# Mutating an antibody Fv against GroES

The target was GroES, the bacterial co-chaperonin that caps the GroEL protein-folding chamber. The site addressed by the antibody Fv was a patch of strands and loops, with acidic and basic side chains near an exposed tyrosine. All structures and effects on binding described here came from computer prediction, so they are plausible estimates and not measurements.

GroES sequence: MSLNIKPLGDRVVVEAAAAEEKTASGIIIPDTAKEKPQVGTIVAVGPGRAADTGTVIAPTVKVGDKVLYGKYAGTETSYEGKEYLIMRESDIYAVL

Starting Fv: VH: QVQLQQSGPGLVKPSGTLSLTCAVSGASISSNNVYSWVRQSPGRGLEWIGGIYHNGRTNYSPSLKSRVTMSVDQPKNQFSLHLTSVTAADTAVYYCARSSPLSAYWGQGTLVTVSS VL: DIQLTQSPSSLSVSVGDRVTITCRASQAIGDDLAWYQQKPGKAPKLLLYAADRLQSGVPSRFSGSGSGTDFTLTISSLQPEDFATYYCQHGLHKMFFGGGTKVEIK

Here is the predicted structure of the unmutated complex.
Amino acid sequence: MSLNIKPLGDRVVVEAAAAEEKTASGIIIPDTAKEKPQVGTIVAVGPGRAADTGTVIAPTVKVGDKVLYGKYAGTETSYEGKEYLIMRESDIYAVL
Amino acid sequence: QVQLQQSGPGLVKPSGTLSLTCAVSGASISSNNVYSWVRQSPGRGLEWIGGIYHNGRTNYSPSLKSRVTMSVDQPKNQFSLHLTSVTAADTAVYYCARSSPLSAYWGQGTLVTVSS
Amino acid sequence: DIQLTQSPSSLSVSVGDRVTITCRASQAIGDDLAWYQQKPGKAPKLLLYAADRLQSGVPSRFSGSGSGTDFTLTISSLQPEDFATYYCQHGLHKMFFGGGTKVEIK
Repeated sequence: MSLNIKPLGDRVVVEAAAAEEKTASGIIIPDTAKEKPQVGTIVAVGPGRAADTGTVIAPTVKVGDKVLYGKYAGTETSYEGKEYLIMRESDIYAVL
Repeated sequence: QVQLQQSGPGLVKPSGTLSLTCAVSGASISSNNVYSWVRQSPGRGLEWIGGIYHNGRTNYSPSLKSRVTMSVDQPKNQFSLHLTSVTAADTAVYYCARSSPLSAYWGQGTLVTVSS
Repeated sequence: DIQLTQSPSSLSVSVGDRVTITCRASQAIGDDLAWYQQKPGKAPKLLLYAADRLQSGVPSRFSGSGSGTDFTLTISSLQPEDFATYYCQHGLHKMFFGGGTKVEIK
């Protein structure tokens, strides 16, 4: 891995998929939903959440996973000319 | 620290072609953003012209679509607008922009005047 | 296509006033509504996105509300630097703009 962003705790770094307009069946769907999920790839994962007992709860996602996440989840960050999202694992809806 | 820097002539003759370029710094042109042109005139406010993706796919405003071409040059980290057959009605301040669901960055604006 | 109608088109107000600007979409757009501030000679600046989320660095006196077709931008106590024109905007892949609301000193 050449990525030098090391997320803390239960944070993960996501590279968002292409922003191209798409439909499920080729039909343009009006934006009537409050939130539309996005697709991205995990590129870094933090060590996990510390439990009350001091035990680290390992993240359930790993580098390379394709994930669904909330449209407005995370914080955009630029690093070495590339752009990433930093979000909490709880912002991840599913591994694809 | 993404910045968009516009360049191109501010004066275009009627029936000519308006050509503008937007240079992106602080980040590469990327698949997770839309790169747009918007113009603004006193009588019509902000008007979307079109958008382009990193792979060259475009969406154009229906009212301008017959006269608009956009392009992207990933090696130069630039995207461009061409508007043909201009008239005085195309006189406006032209802005480039880069957008995601979470952010938008705009160029400084270029006043383009269509005059003989 | 989606039309965004802002009201009022202009406001004459004093420093300290509460300012309310509305934006109405011609069809439901969920919460996909942004607000921009523009000062003369400058590019538009993003204030809020997703109807009610403040962009980084935007003062907390700015707030937004609404979903569906009716949206509101509120400035709780107007400051001298807030005299500007405000635009609502919808869409990422295609952009639709409101006609603007000019907020001027009384």

Antibody residues carry the prefix HC (heavy chain) or LC (light chain) and are numbered sequentially along each chain; residues without a prefix belong to GroES. Initially, the HC loops ran from Ala19 and Glu20 across to Glu76 and Glu83, while both chains met at Tyr72. Each mutant was compared with the parent, the best design up to that point.

## HC Ser28Met and HC Ser103Gly

Together, HC Ser28Met and HC Ser103Gly were predicted to be deleterious. HC Ser28, in CDR-H1, had made a backbone-to-backbone hydrogen bond with Gly81, and HC Ser103, in CDR-H3, had hydrogen-bonded to Glu76. The mutant could not be placed reliably on GroES. Glycine lacks a hydroxyl and loosens a loop, while methionine adds bulk, so either mutation could have been responsible.

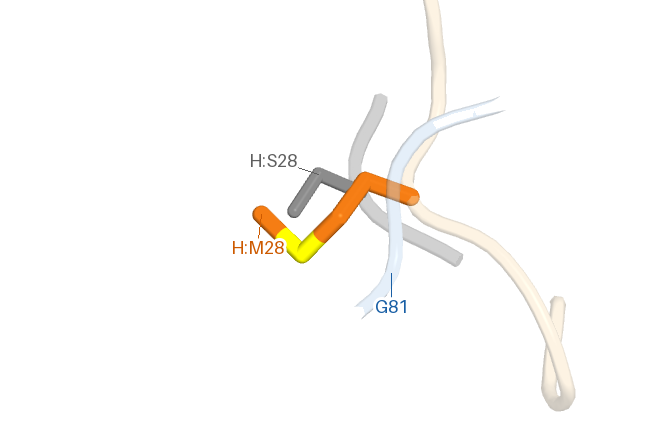
HC Ser28Met near Gly81, with the old side chain in gray, the new one in orange and GroES residues in blue. Dashes in these pictures mark polar contacts in a single prediction; a bond that most other predictions lack is treated as absent in the text.

## LC Tyr49Asp

The framework mutation LC Tyr49Asp came out behind in the prediction. The original ring had packed against Tyr72, and with aspartate the binding mode became uncertain. A short, charged side chain was presumably a poor substitute for a broad aromatic surface.

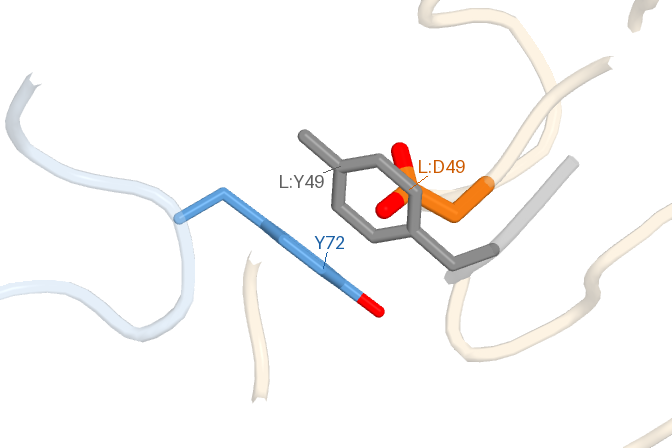
LC Tyr49Asp beside Tyr72.

## HC Leu102Phe

In CDR-H3, HC Leu102Phe was predicted to be deleterious. Leucine had rested against Tyr72 and Glu76, whereas the mutant found no convincing orientation. Both side chains are hydrophobic, which suggested a problem of shape: the larger, rigid ring may not have fitted.

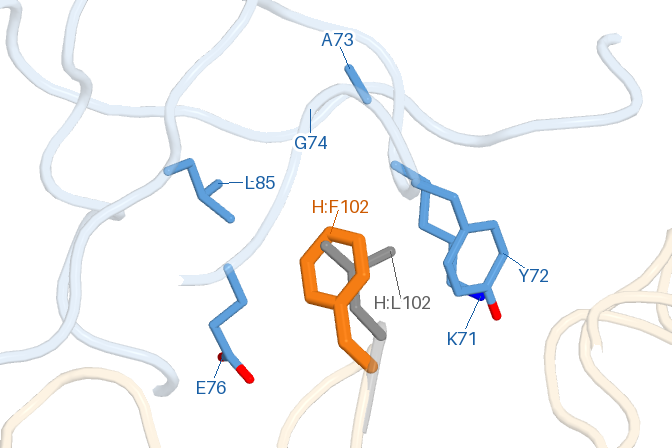
HC Leu102Phe among Lys71, Tyr72, Ala73, Gly74, Glu76 and Leu85.

## LC Arg53Ala

The LC Arg53Ala mutant fell behind its parent in the prediction. This CDR-L2 arginine had both lain against Tyr72 and hydrogen-bonded to its backbone. Alanine removed length, charge and hydrogen-bond donors at once, and no well-defined complex emerged.

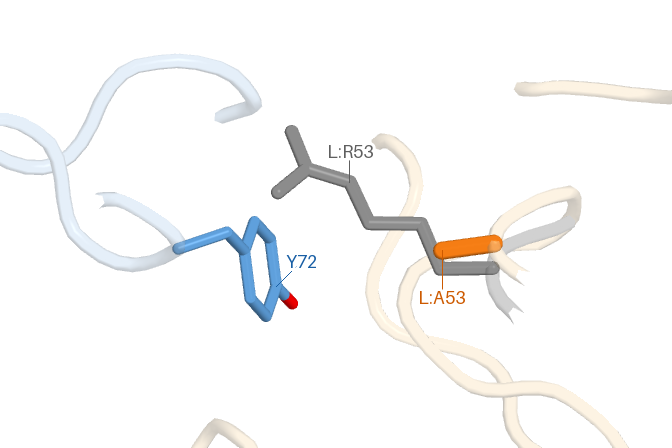
LC Arg53Ala next to Tyr72.

## LC Arg53Lys

At the same position, LC Arg53Lys was predicted to be neutral. Lysine kept the packing on Tyr72 but gave up the hydrogen bond. Read alongside the alanine mutant, this implied that a long, positive side chain mattered more than that particular bond. The parent retained arginine.

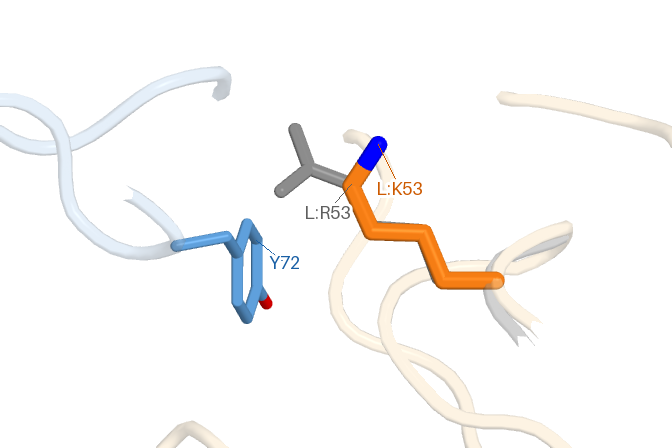
LC Arg53Lys next to Tyr72.

## LC His90Phe

LC His90Phe, in CDR-L3, came out ahead in the prediction. Histidine had only grazed Asp31 of GroES, whereas phenylalanine packed against both Asp31 and Thr32. LC Ile2 also reached Thr32, and LC Asp32 gained a salt bridge to Lys36 and a hydrogen bond to Tyr72, although LC Arg53 stopped packing on Tyr72. The larger, nonpolar ring probably seated this GroES loop more snugly against the light chain. This mutant became the parent.

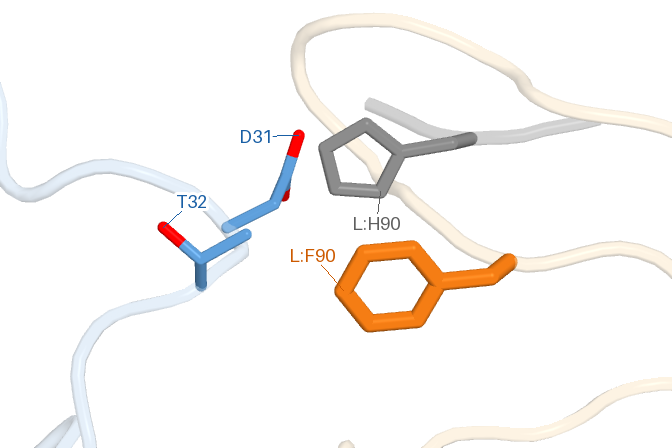
LC His90Phe with Asp31 and Thr32 of GroES.

## HC Ser31Ala

The predicted effect of HC Ser31Ala, in CDR-H1, was neutral. Like serine, alanine packed on Ala18 and made a backbone-to-backbone hydrogen bond with Ala19. Neither contact evidently needed the hydroxyl, and the parent was unchanged.

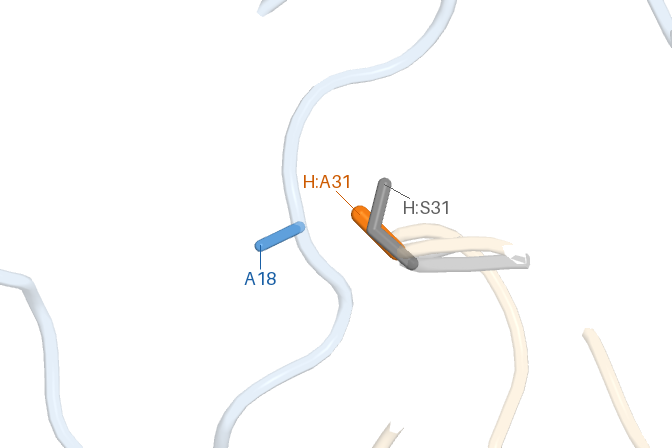
HC Ser31Ala beside Ala18.

## LC Asp32Glu

LC Asp32Glu, in CDR-L1, was predicted to be deleterious. Aspartate had formed salt bridges with Lys36 and Lys71 and a hydrogen bond with Tyr72. Glutamate preserved the charge, yet the complex was no longer modelled with confidence. Its extra methylene probably pushed the carboxylate out of a position that suited all these partners together.

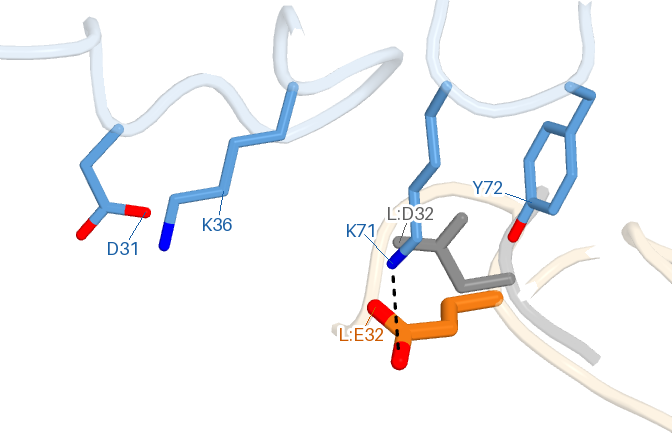
LC Asp32Glu with Asp31, Lys36, Lys71 and Tyr72 of GroES.

## HC Ser31Gln and HC Arg57Met

Combining HC Ser31Gln with HC Arg57Met came out level with the parent in the prediction. Glutamine kept the contacts with Ala18 and Ala19 and added a hydrogen bond to the Ala16 backbone. In CDR-H2, methionine packed on Glu20, replacing an arginine that had sat near the like-charged Lys22. These apparently useful changes brought no net gain, for reasons the contacts did not reveal, and neither was kept.

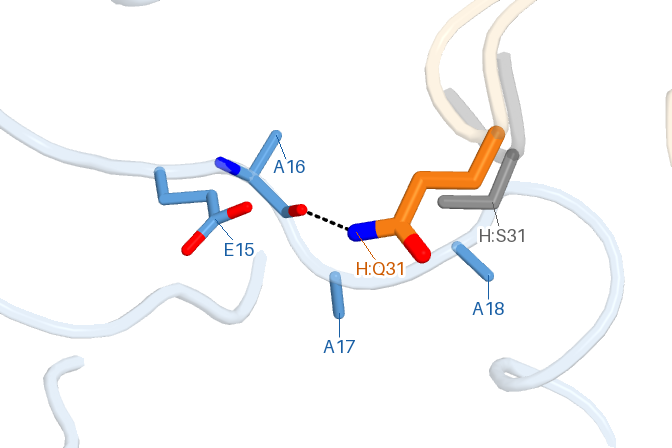
HC Ser31Gln alongside Glu15, Ala16, Ala17 and Ala18.

## HC Asn32Tyr

HC Asn32Tyr was predicted to be beneficial. In the parent, this CDR-H1 asparagine had merely brushed Ala16, Ala17, Ala19 and Glu83. Tyrosine packed against the strand residues Ala16, Glu76 and Glu83 and hydrogen-bonded to Glu76. A ring with a polar tip seemed to fill the underused space well, outweighing the loss of the bond from HC Ser28 to Gly81 and of HC Pro101 packing on Lys71. The mutation was carried forward.

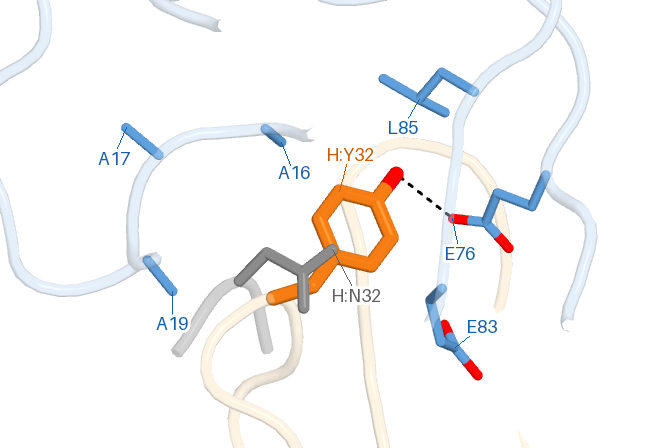
HC Asn32Tyr amid Ala16, Ala17, Ala19, Glu76, Glu83 and Leu85.

## HC Ala27Glu and HC Tyr53Glu

The mutant bearing HC Ala27Glu and HC Tyr53Glu came out far behind in the prediction. HC Ala27, in CDR-H1, had lightly touched Glu83, and HC Tyr53, in CDR-H2, had packed on Ala19 and Glu20. No dependable binding mode remained. Each mutation put a negative charge near a GroES glutamate, and one also removed an aromatic contact. Repulsion was a likely cause, but the blame could not be divided between them.

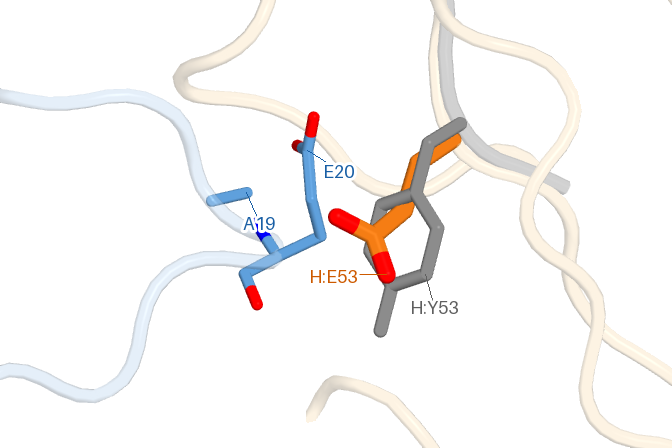
HC Tyr53Glu, laid onto the parent's pose, with Ala19 and Glu20.

## HC Asn55Ser

With HC Asn55Ser in CDR-H2, the design came out ahead in the prediction. Serine hydrogen-bonded to Glu20, just as asparagine had. Elsewhere, HC Arg57 packed on Ile28, HC Ser28 regained its bond to Gly81, and HC Pro101 returned to Lys71. The shorter side chain may have let the heavy chain settle more closely, though the local contact alone did not explain the gain. Serine passed into the new parent.

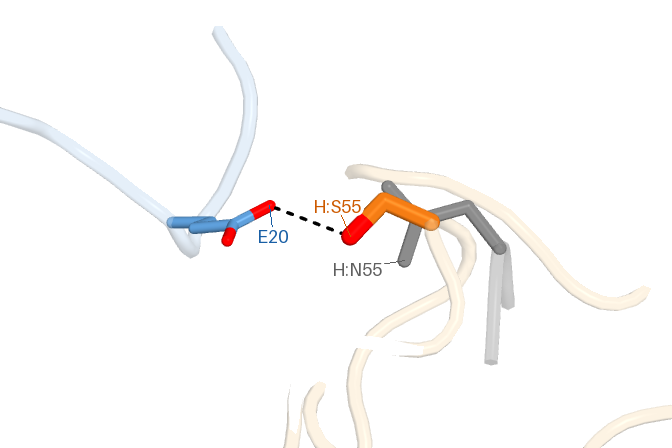
HC Asn55Ser beside Glu20.

## LC Phe90His and LC Lys94Leu

Reverting LC Phe90His while introducing LC Lys94Leu, both in CDR-L3, was predicted to be deleterious. Phenylalanine had packed on Asp31 and Thr32, and the lysine had shared a backbone hydrogen bond with Asp31; neither replacement kept a stable contact with GroES. LC Asp32 lost its links to Lys36 and Tyr72, and HC Tyr53 lost packing on Ile28, although LC Arg53 packed on Tyr72 again. Much of this mirrored LC His90Phe in reverse, which implicated the reversion without clearing the leucine.

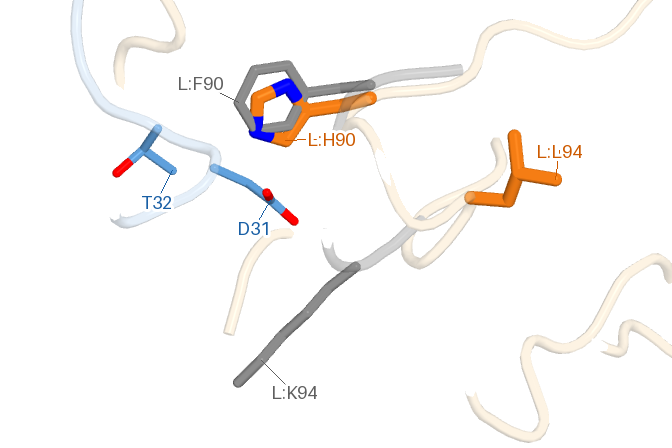
LC Phe90His and LC Lys94Leu with Asp31 and Thr32 of GroES.

## HC Ser31Pro and LC Leu92Asp

The pairing of HC Ser31Pro and LC Leu92Asp was predicted to be beneficial. Proline preserved the packing on Ala18 and the backbone bond with Ala19, and may have stiffened CDR-H1. In CDR-L3, aspartate traded leucine's backbone hydrogen bond with Asp31 for a salt bridge to Lys71. LC Asp31 now packed on Lys34 and LC Arg53 paired with Glu35. HC Arg57 moved away from Lys22, while the contacts of HC Ser28 with Gly81 and HC Tyr53 with Ile28 lapsed. The added charge pairing offered a plausible explanation, but neither mutation was tested alone. Both were retained.

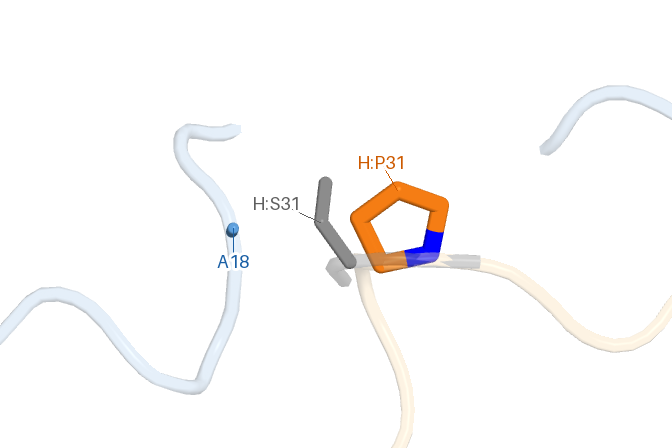
HC Ser31Pro beside Ala18.

## LC Gly30Ile

LC Gly30Ile, in CDR-L1, came out behind in the prediction. Glycine had made a backbone-to-backbone hydrogen bond with Asp31 of GroES. Isoleucine packed on Lys34 instead, and HC Ser28 recovered its bond to Gly81. The branched side chain probably hindered the close approach or backbone conformation that glycine had allowed, so glycine stayed.

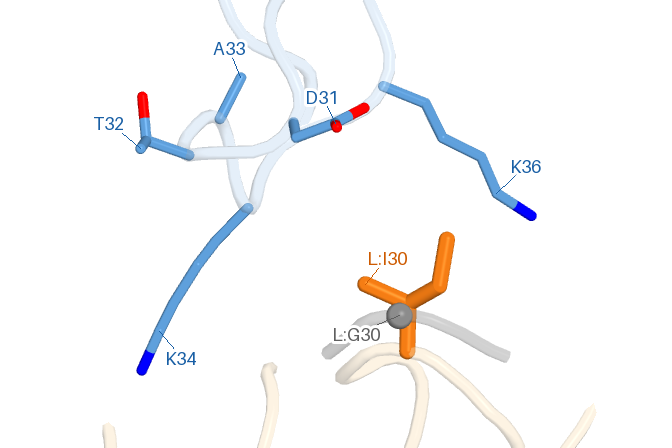
LC Gly30Ile facing Asp31, Thr32, Ala33, Lys34 and Lys36 of GroES.

## The resulting Fv and its site

The best design carried HC Ser31Pro, HC Asn32Tyr, HC Asn55Ser, LC His90Phe and LC Leu92Asp. It came out far ahead of the starting Fv in the prediction, with an interface modelled at moderate confidence.

Final Fv: VH: QVQLQQSGPGLVKPSGTLSLTCAVSGASISPYNVYSWVRQSPGRGLEWIGGIYHSGRTNYSPSLKSRVTMSVDQPKNQFSLHLTSVTAADTAVYYCARSSPLSAYWGQGTLVTVSS VL: DIQLTQSPSSLSVSVGDRVTITCRASQAIGDDLAWYQQKPGKAPKLLLYAADRLQSGVPSRFSGSGSGTDFTLTISSLQPEDFATYYCQFGDHKMFFGGGTKVEIK

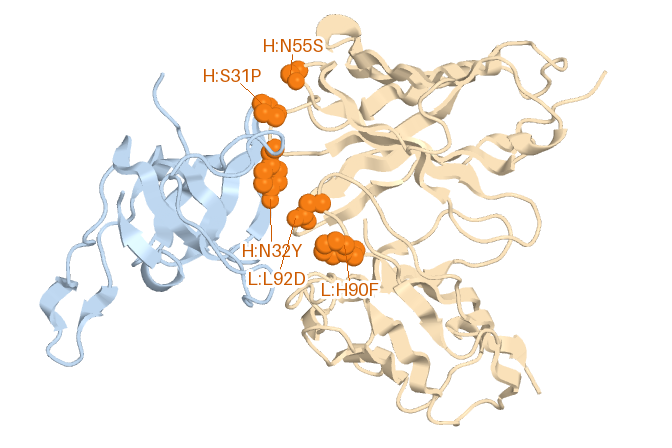
The whole final complex, with GroES in pale blue, the Fv in pale orange and the side chains that differ from the start as orange spheres.

The predictions favored surrounding Tyr72 with well-fitted side chains: an aromatic ring at LC 49, leucine at HC 102, and a long, basic residue at LC 53. Lys36 and Lys71 were best served by aspartate at LC 32, with another at LC 92 joining Lys71 in the best design. The loop containing Asp31 and Thr32 favored glycine at LC 30 and phenylalanine at LC 90, although that ring was no longer a prominent contact in the final model.

Across the heavy chain, the predictions favored hydrogen-bond donors and positive charge facing the GroES glutamates. HC Tyr32, HC Ser100 and HC Ser103 met Glu76, HC Arg98 met Glu83, and HC Ser55 and HC Arg57 met Glu20, with HC Tyr53 packed alongside. HC 31 appeared tolerant, probably because its hydrogen bond used the backbone.

The predictions disfavored stripping side chains from around Tyr72, enlarging HC Leu102 or LC Gly30, lengthening LC Asp32, and placing new glutamates opposite Glu20 and Glu83 together. Even a mutation that preserved charge or hydrophobicity could fall behind when it changed size or shape.